Side-chain substitutions in a minibinder against a Francisella death-on-curing family toxin

The starting design was a 69-residue minibinder that lay with three helices and a connecting loop against its target, a death-on-curing family toxin from a type II toxin-antitoxin system of Francisella. However plausible, the structures and binding effects described here were all computed, not measured.

Target sequence: MILELIKTFSYTWFSLQSYDEQKFPKTDTTSDIDISIKNLYQDLQQLKADLINKKEANPLFAQEKSKGNLESIVNNVFQNVFGQELYPSVEEKSAHLLYFIIKNHPFNDGNKRSGAFAFIWLLQKF

Starting binder sequence: EPEYLRGMSLLEKLVVVFPGTPALVGIQQFAARLATAPSDDDDMTDEEFERGFRTMERFLRALARALRQ

Structure prediction before any mutation:
Amino acid sequence: MILELIKTFSYTWFSLQSYDEQKFPKTDTTSDIDISIKNLYQDLQQLKADLINKKEANPLFAQEKSKGNLESIVNNVFQNVFGQELYPSVEEKSAHLLYFIIKNHPFNDGNKRSGAFAFIWLLQKF
Amino acid sequence: EPEYLRGMSLLEKLVVVFPGTPALVGIQQFAARLATAPSDDDDMTDEEFERGFRTMERFLRALARALRQ
């Protein structure tokens, strides 16, 4: 059971993530939210390219409906309210990044897969 | 934090700390549906999504507290 859970979880998330480890530069400065937004978007576009090559996505995947949609979601997740982080832990930030991508539909398509990708992407940064 | 957990990602620690729980199976099935959805028009309803998300969030929050105590 444990091994099956690890395999299922790892296989699903690792399939999305496996395009990350070889191509995505790590940033040492996680306090710069604008750089993080650009890195996430670039990594999503790489995922899109890989999925299109596998015939598992179309050009609408991870294509913003309006410029700045992803930036607005990331800014909301990392915002401070009255001097305190709205989502203080990386776990809460990652979960809500997934939530808002899927609920707010910043992309023309692929919001569920992009949300799942963004969750792993952010969780692995910390 | 135990020595055998050192160097593990949060997801790996989650599987080690909470092995074989029905909640973890449900979270993995939820994550798999999201990661493999062929389009946003799949068969997952808004109600199913909200329920799966809240289960995952509660589990991750509990894990974070356990690892930081």
């Amino acid at each position: 059971m444990i091994l099956e859970l690890i395999k299922t979880f790892s296989y699903t998330w690792f399939s999305l993530q496996s395009y990350d480890e070889q191509k995505f530069p790590k940033t040492d400065t996680t306090s710069d939210i604008d750089i993080s937004i650009k890195n996430l978007y670039q990594d999503l576009q790489q995922l899109k390219a890989d999925l299109i090559n596998k015939k598992e996505a179309n050009p609408l995947f991870a294509q913003e409906k309006s410029k700045g949609n992803l930036e607005s979601i990331v800014n909301n997740v990392f915002q401070n309210v009255f001097g305190q982080e709205l989502y203080p832990s990386v776990e809460e930030k990652s979960a809500h990044l997934l939530y808002f991508i899927i609920k707010n539909h910043p992309f023309n398509d692929g919001n569920k897969r992009s949300g799942a990708f963004a969750f792993i992407w952010l969780l692995q940064k910390f | 934090e135990p020595e055998y957990l050192r160097g593990m990602s949060l997801l790996e620690k989650l599987v080690v700390v909470f092995p074989g729980t029905p909640a973890l199976v449900g979270i993995q099935q939820f994550a798999a549906r999201l990661a493999t959805a062929p389009s946003d028009d799949d068969d997952m309803t808004d109600e199913e999504f909200e329920r799966g998300f809240r289960t995952m969030e509660r589990f991750l929050r509990a894990l974070a507290r356990a690892l930081r105590q």

The binder's first helix met target Ile6, Phe9 and Leu123, its second reached target Leu98 and Ile102, and its third ran along the target helix bearing Glu91 and Tyr99. The loop between the second and third helices lay across target Asp109 through Arg113. Each candidate carried one substitution and was compared with the parent sequence, the best design at that point.

The first candidate changed binder Asp40 to Glu. This loop aspartate had hydrogen-bonded to target Asn111 and the backbone from Gly110 to Lys112, close to the acidic Asp109. Predicted affinity fell, and the substitution was dropped. The binder shifted, and the glutamate was left with only the like charge of Asp109 nearby. Its extra methylene probably carried the carboxylate past the backbone groups that had held it.

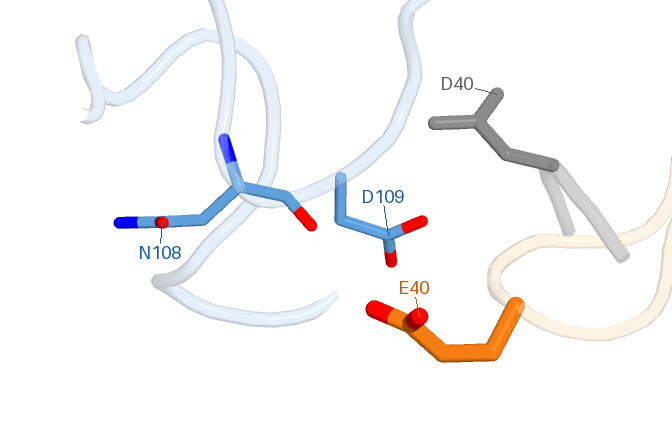
Binder Asp40 to Glu near target Asn108 and Asp109, with the old binder laid onto the new pose, the old side chain gray, the new one orange and target residues blue. The close-ups each come from a single predicted structure, whose polar contacts are dashed; the discussion ignores those that don't recur across predictions.

In the first helix, binder Val15, which rested against target Ile6, was changed to Phe. The predicted effect was neutral, and valine stayed. The pose moved and the ring found no lasting partner, suggesting that the Ile6 contact had contributed little.

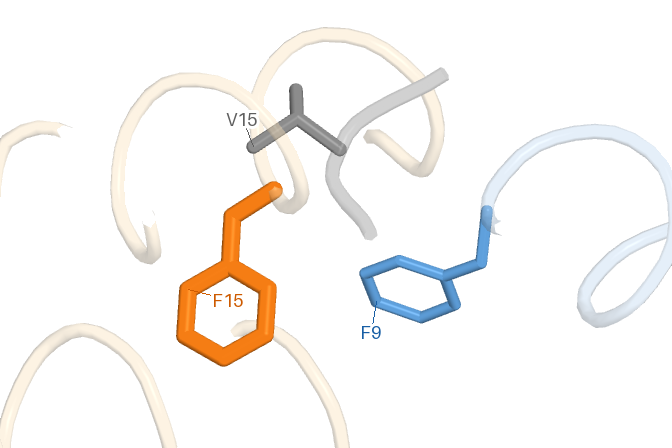
Binder Val15 to Phe near target Phe9, with the old binder laid onto the new pose.

Binder Leu34 to Phe altered a second-helix residue nestled among target Leu98, Ile102 and Lys112. By the model, this candidate was far less likely to bind, and it was discarded. It could not be placed reliably on the target, perhaps because a broad, rigid ring did not fit the space that leucine had filled.

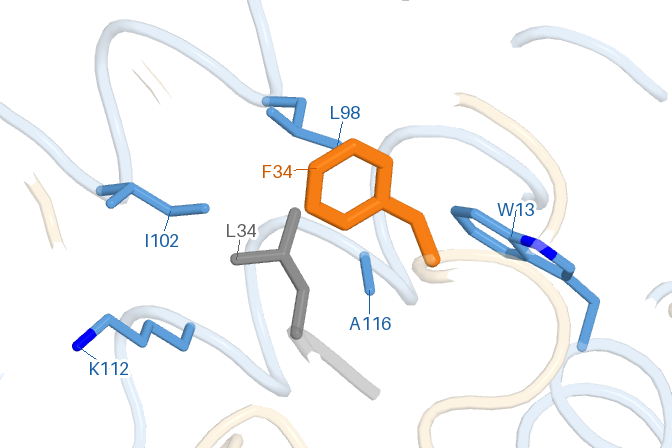
Binder Leu34 to Phe, laid onto the earlier pose, among target Leu98, Ile102 and Lys112.

Binder Leu10, touching target Glu91 and Leu123 from the first helix, was changed to Lys. Predicted affinity held about level, so the parent sequence stood. The lysine lay against target Val90 and Phe126, where its hydrocarbon stem may have made up for the lost leucine contacts.

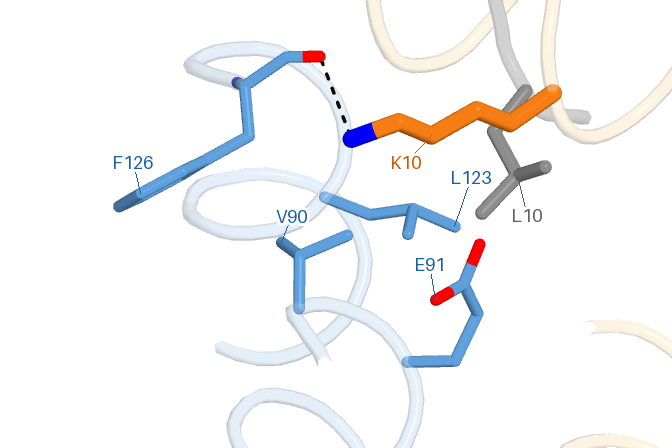
Binder Leu10 to Lys beside target Val90, Glu91, Leu123 and Phe126.

Another candidate changed binder Asp40 to Ile, at the position hydrogen-bonded to target Gly110, Asn111 and Lys112. The predicted effect was strongly negative, and aspartate was retained. No dependable bound arrangement emerged. An isoleucine side chain cannot accept hydrogen bonds, and together with the glutamate result this suggested that the site needed both the polarity and the short reach of aspartate.

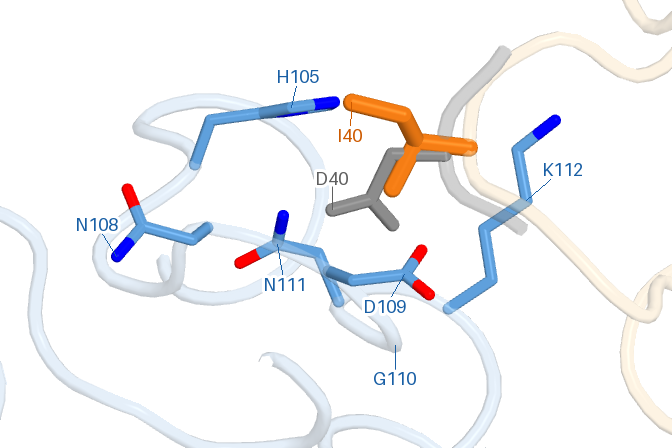
Binder Asp40 to Ile beside target Asp109, Gly110, Asn111 and Lys112.

In the third helix, binder Phe49 to Leu replaced a ring that contacted target Leu98, Tyr99, Ile102 and Lys103. Predicted affinity fell steeply, and the candidate was set aside. Its position on the target was uncertain; the smaller leucine presumably could not span this wide, largely nonpolar patch.

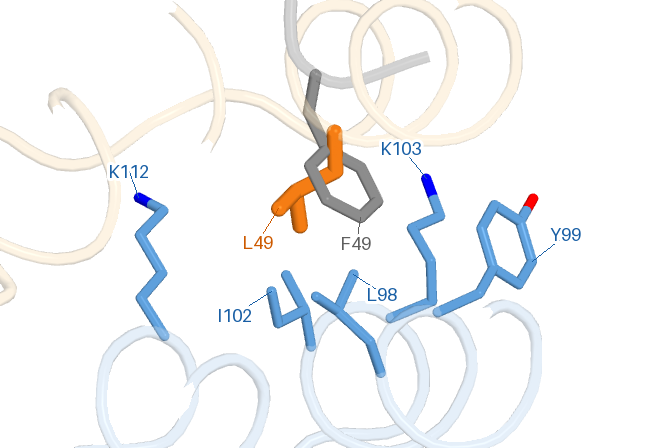
Binder Phe49 to Leu, laid onto the earlier pose, with target Leu98, Tyr99, Ile102 and Lys103.

Further along that helix, binder Leu60, which leaned on target Phe119, was changed to Tyr. The model judged binding less likely, and leucine was kept. Tyrosine still met Phe119 and also reached target Glu91, but the binder moved. Making room for the longer, hydroxyl-bearing ring may have cost more than the added contact returned.

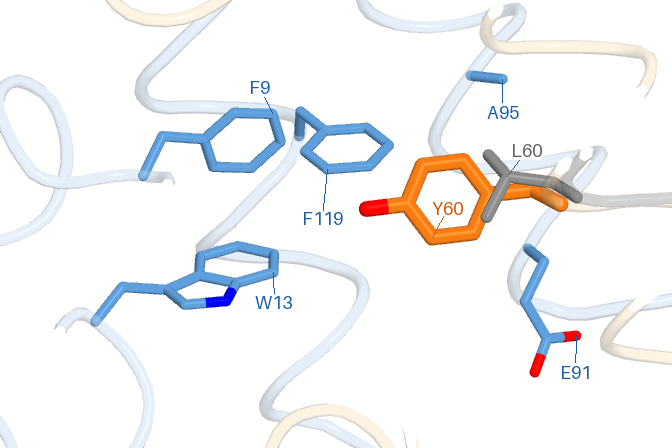
Binder Leu60 to Tyr near target Glu91, Ala95 and Phe119.

Binder Phe53 to Leu changed the residue one turn beyond Phe49, which covered target Ala95, His96 and Tyr99. A large negative effect was predicted, leaving the parent sequence in place. The model gave no trustworthy complex. The two neighbouring phenylalanines probably formed a continuous surface against the target helix that leucine could not complete.

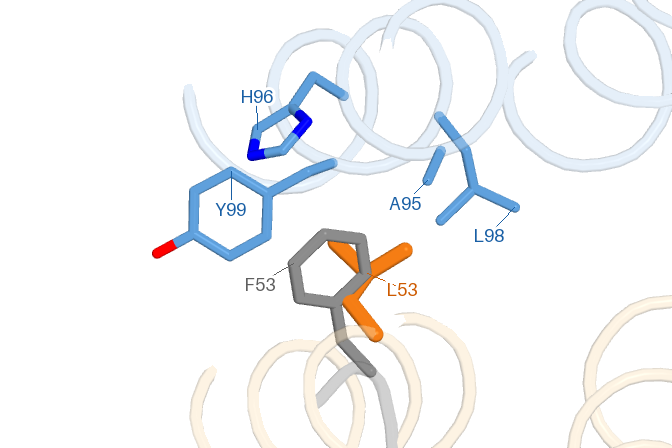
Binder Phe53 to Leu, laid onto the earlier pose, with target Ala95, His96, Leu98 and Tyr99.

Binder Ala31, in contact with target Trp13 from the second helix, was changed to Leu. Predicted affinity rose, and this candidate became the parent sequence. In an adjusted pose the leucine met target Phe9 and Phe119, while binder Leu34 gained a hydrogen bond between its backbone and that of target Arg113. The larger side chain likely filled hydrophobic space that a methyl group had left open.

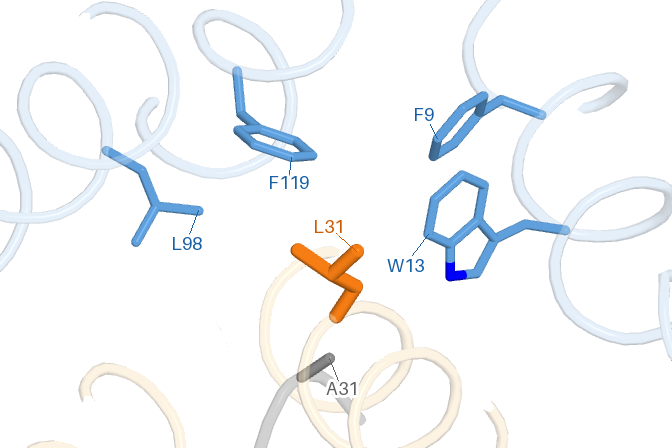
Binder Ala31 to Leu among target Phe9, Trp13, Leu98 and Phe119.

Binder Glu50 to Asp shortened a third-helix residue that lay against target Tyr99, hydrogen-bonded to it and formed a salt bridge with target Lys103. Binding was about equally likely by the model, and glutamate remained. The pose shifted and aspartate kept only the salt bridge, implying that the Tyr99 contacts from this position were dispensable.

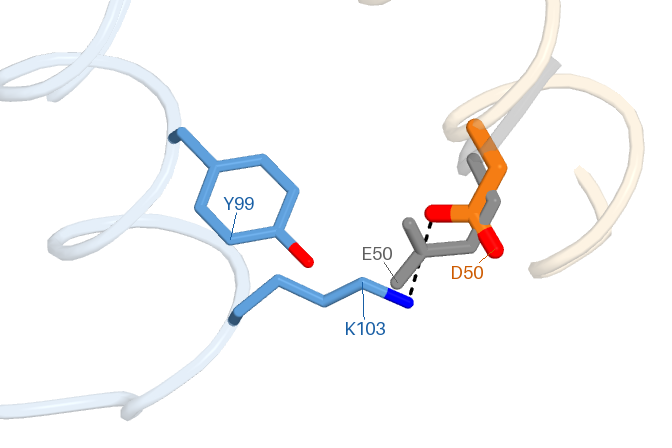
Binder Glu50 to Asp beside target Tyr99 and Lys103.

Near the binder's amino terminus, Arg6, a loop residue without a consistent target contact, was changed to Tyr. Predicted affinity was essentially unchanged, and the substitution was not kept. Although the pose moved, tyrosine also stayed unengaged, as might be expected outside the interface.

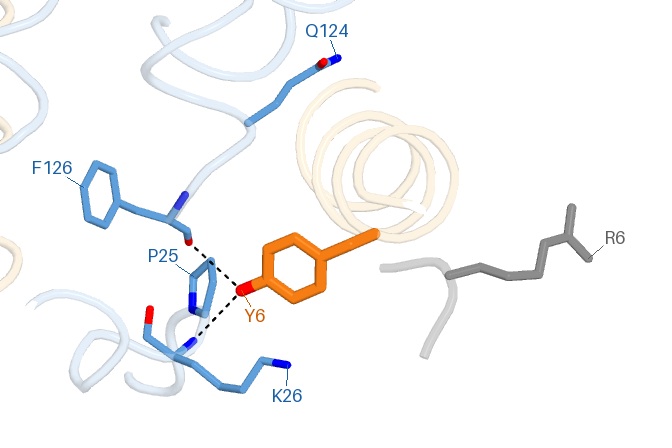
Binder Arg6 to Tyr near target Pro25, Lys26, Gln124 and Phe126, with the old binder laid onto the new pose.

Binder Val15 to Ile followed, at a position that no longer touched the target steadily in the current parent sequence. The predicted effect was negligible, so valine stayed. Isoleucine made no persistent contact in the shifted pose; as with phenylalanine, extra hydrophobic bulk here seemed to offer nothing.

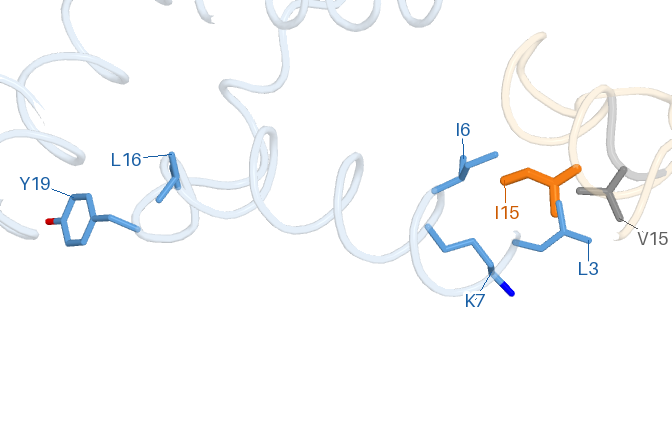
Binder Val15 to Ile near target Leu3, Ile6 and Leu16.

Binder Phe59, a third-helix residue with no stable contact to the target, was changed to Asn. Predicted affinity rose sharply, and the candidate, carrying both Leu31 and Asn59, became the parent sequence. Asparagine did not engage the target either, but the binder settled differently. Binder Ser9 now touched target Gln124, and binder Leu10 met target Val90 and formed a main-chain hydrogen bond with target Phe126. The bond from binder Leu34 to target Arg113 was lost, as were the contacts of binder Phe53 and Met56 with target His96 and Ala95, respectively. These exchanges did not readily explain so large a gain, although removing the ring may have let the binder's helices repack.

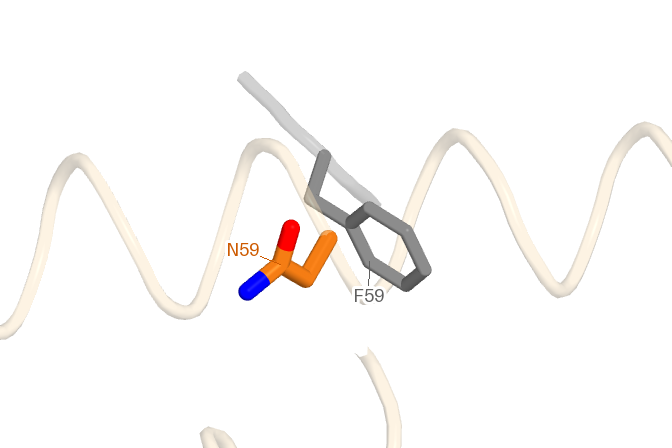
Binder Phe59 to Asn, with no target residue close enough to be drawn.

Binder Ala64 to Phe enlarged a third-helix residue adjoining target Glu91. The model found binding neither more nor less likely, and alanine was retained. The ring touched Glu91 and target Leu123, while binder Leu10 lost its packing against both and leaned on target Phe126. Binder Ser9 gained a hydrogen bond to target Gln124, and binder Leu31 reached target Leu5. The ring apparently took over surface that was already covered, so gains and losses may have cancelled.

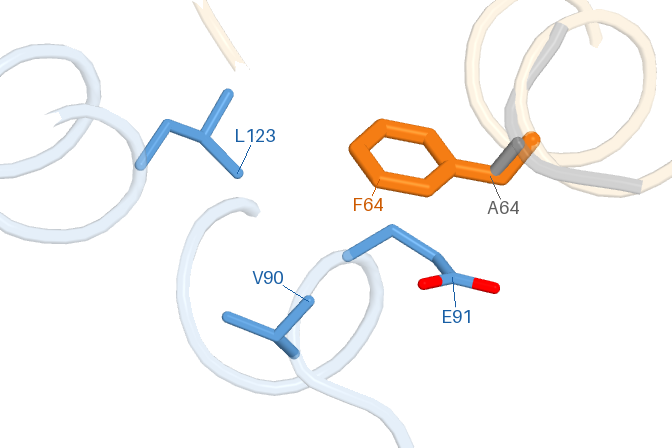
Binder Ala64 to Phe beside target Val90, Glu91 and Leu123.

Binder Glu50 to Asp was tried again in the newer parent sequence, where glutamate still engaged target Tyr99 and Lys103. Predicted affinity stayed about the same, and the change was not adopted. Once more only the Lys103 salt bridge survived, supporting the inference that either acid could serve.

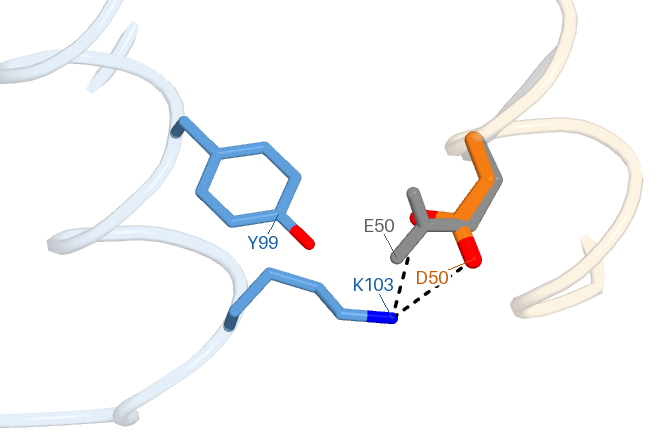
Binder Glu50 to Asp with target Tyr99 and Lys103.

Binder Arg68, which formed a salt bridge with target Glu91 from the end of the third helix, was changed to Lys. With a neutral predicted effect, the parent sequence was kept. Lysine preserved the bridge, and binder Ser9 gained a hydrogen bond to target Gln124. Either positive side chain appeared adequate here.

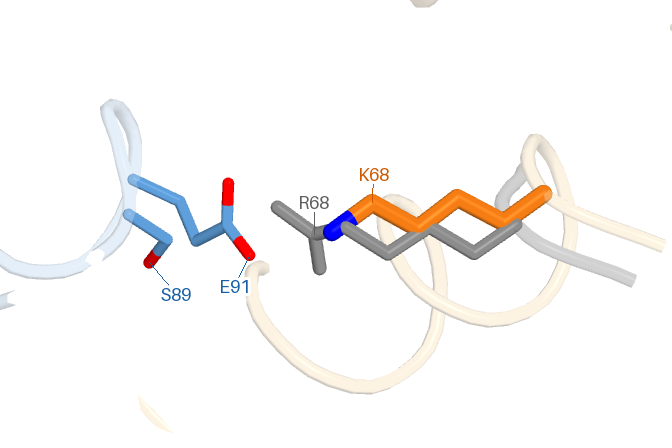
Binder Arg68 to Lys near target Ser89 and Glu91.

The best design overall combined Ala31 to Leu with Phe59 to Asn. By the model it was far more likely to bind than the starting design, and its interface was predicted with confidence.

Final binder sequence: EPEYLRGMSLLEKLVVVFPGTPALVGIQQFLARLATAPSDDDDMTDEEFERGFRTMERNLRALARALRQ

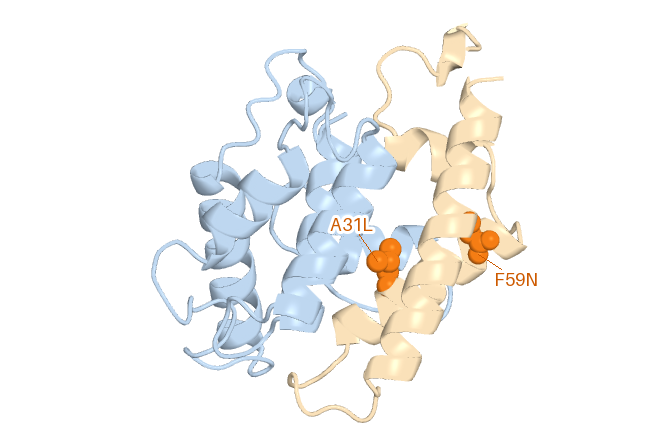
The whole final complex, with the target pale blue, the binder pale orange and the substituted side chains, Leu31 and Asn59, as orange spheres.

Taken together, the predictions favored a closely fitted hydrophobic surface beside a precise polar anchor. Binder Phe49 and Phe53 were best left aromatic against the target helix around Tyr99, and binder Leu34 best left as leucine beside target Leu98 and Ile102. At binder position 31, leucine, which finally rested on target Ala116 and Phe119, was preferred to alanine. The anchor was binder Asp40, whose short carboxylate side chain met the target backbone from Gly110 to Lys112. Away from direct contact, asparagine was strongly favored over phenylalanine at binder position 59, for reasons that remained uncertain.

The predictions accepted either acid at binder position 50, opposite target Lys103, and either arginine or lysine at position 68, opposite target Glu91; they were indifferent to the substitutions tried at binder positions 6, 10, 15 and 64. They argued against aromatic replacements for binder Leu34 or Leu60, against shrinking Phe49 or Phe53 to leucine, and against making Asp40 longer or nonpolar.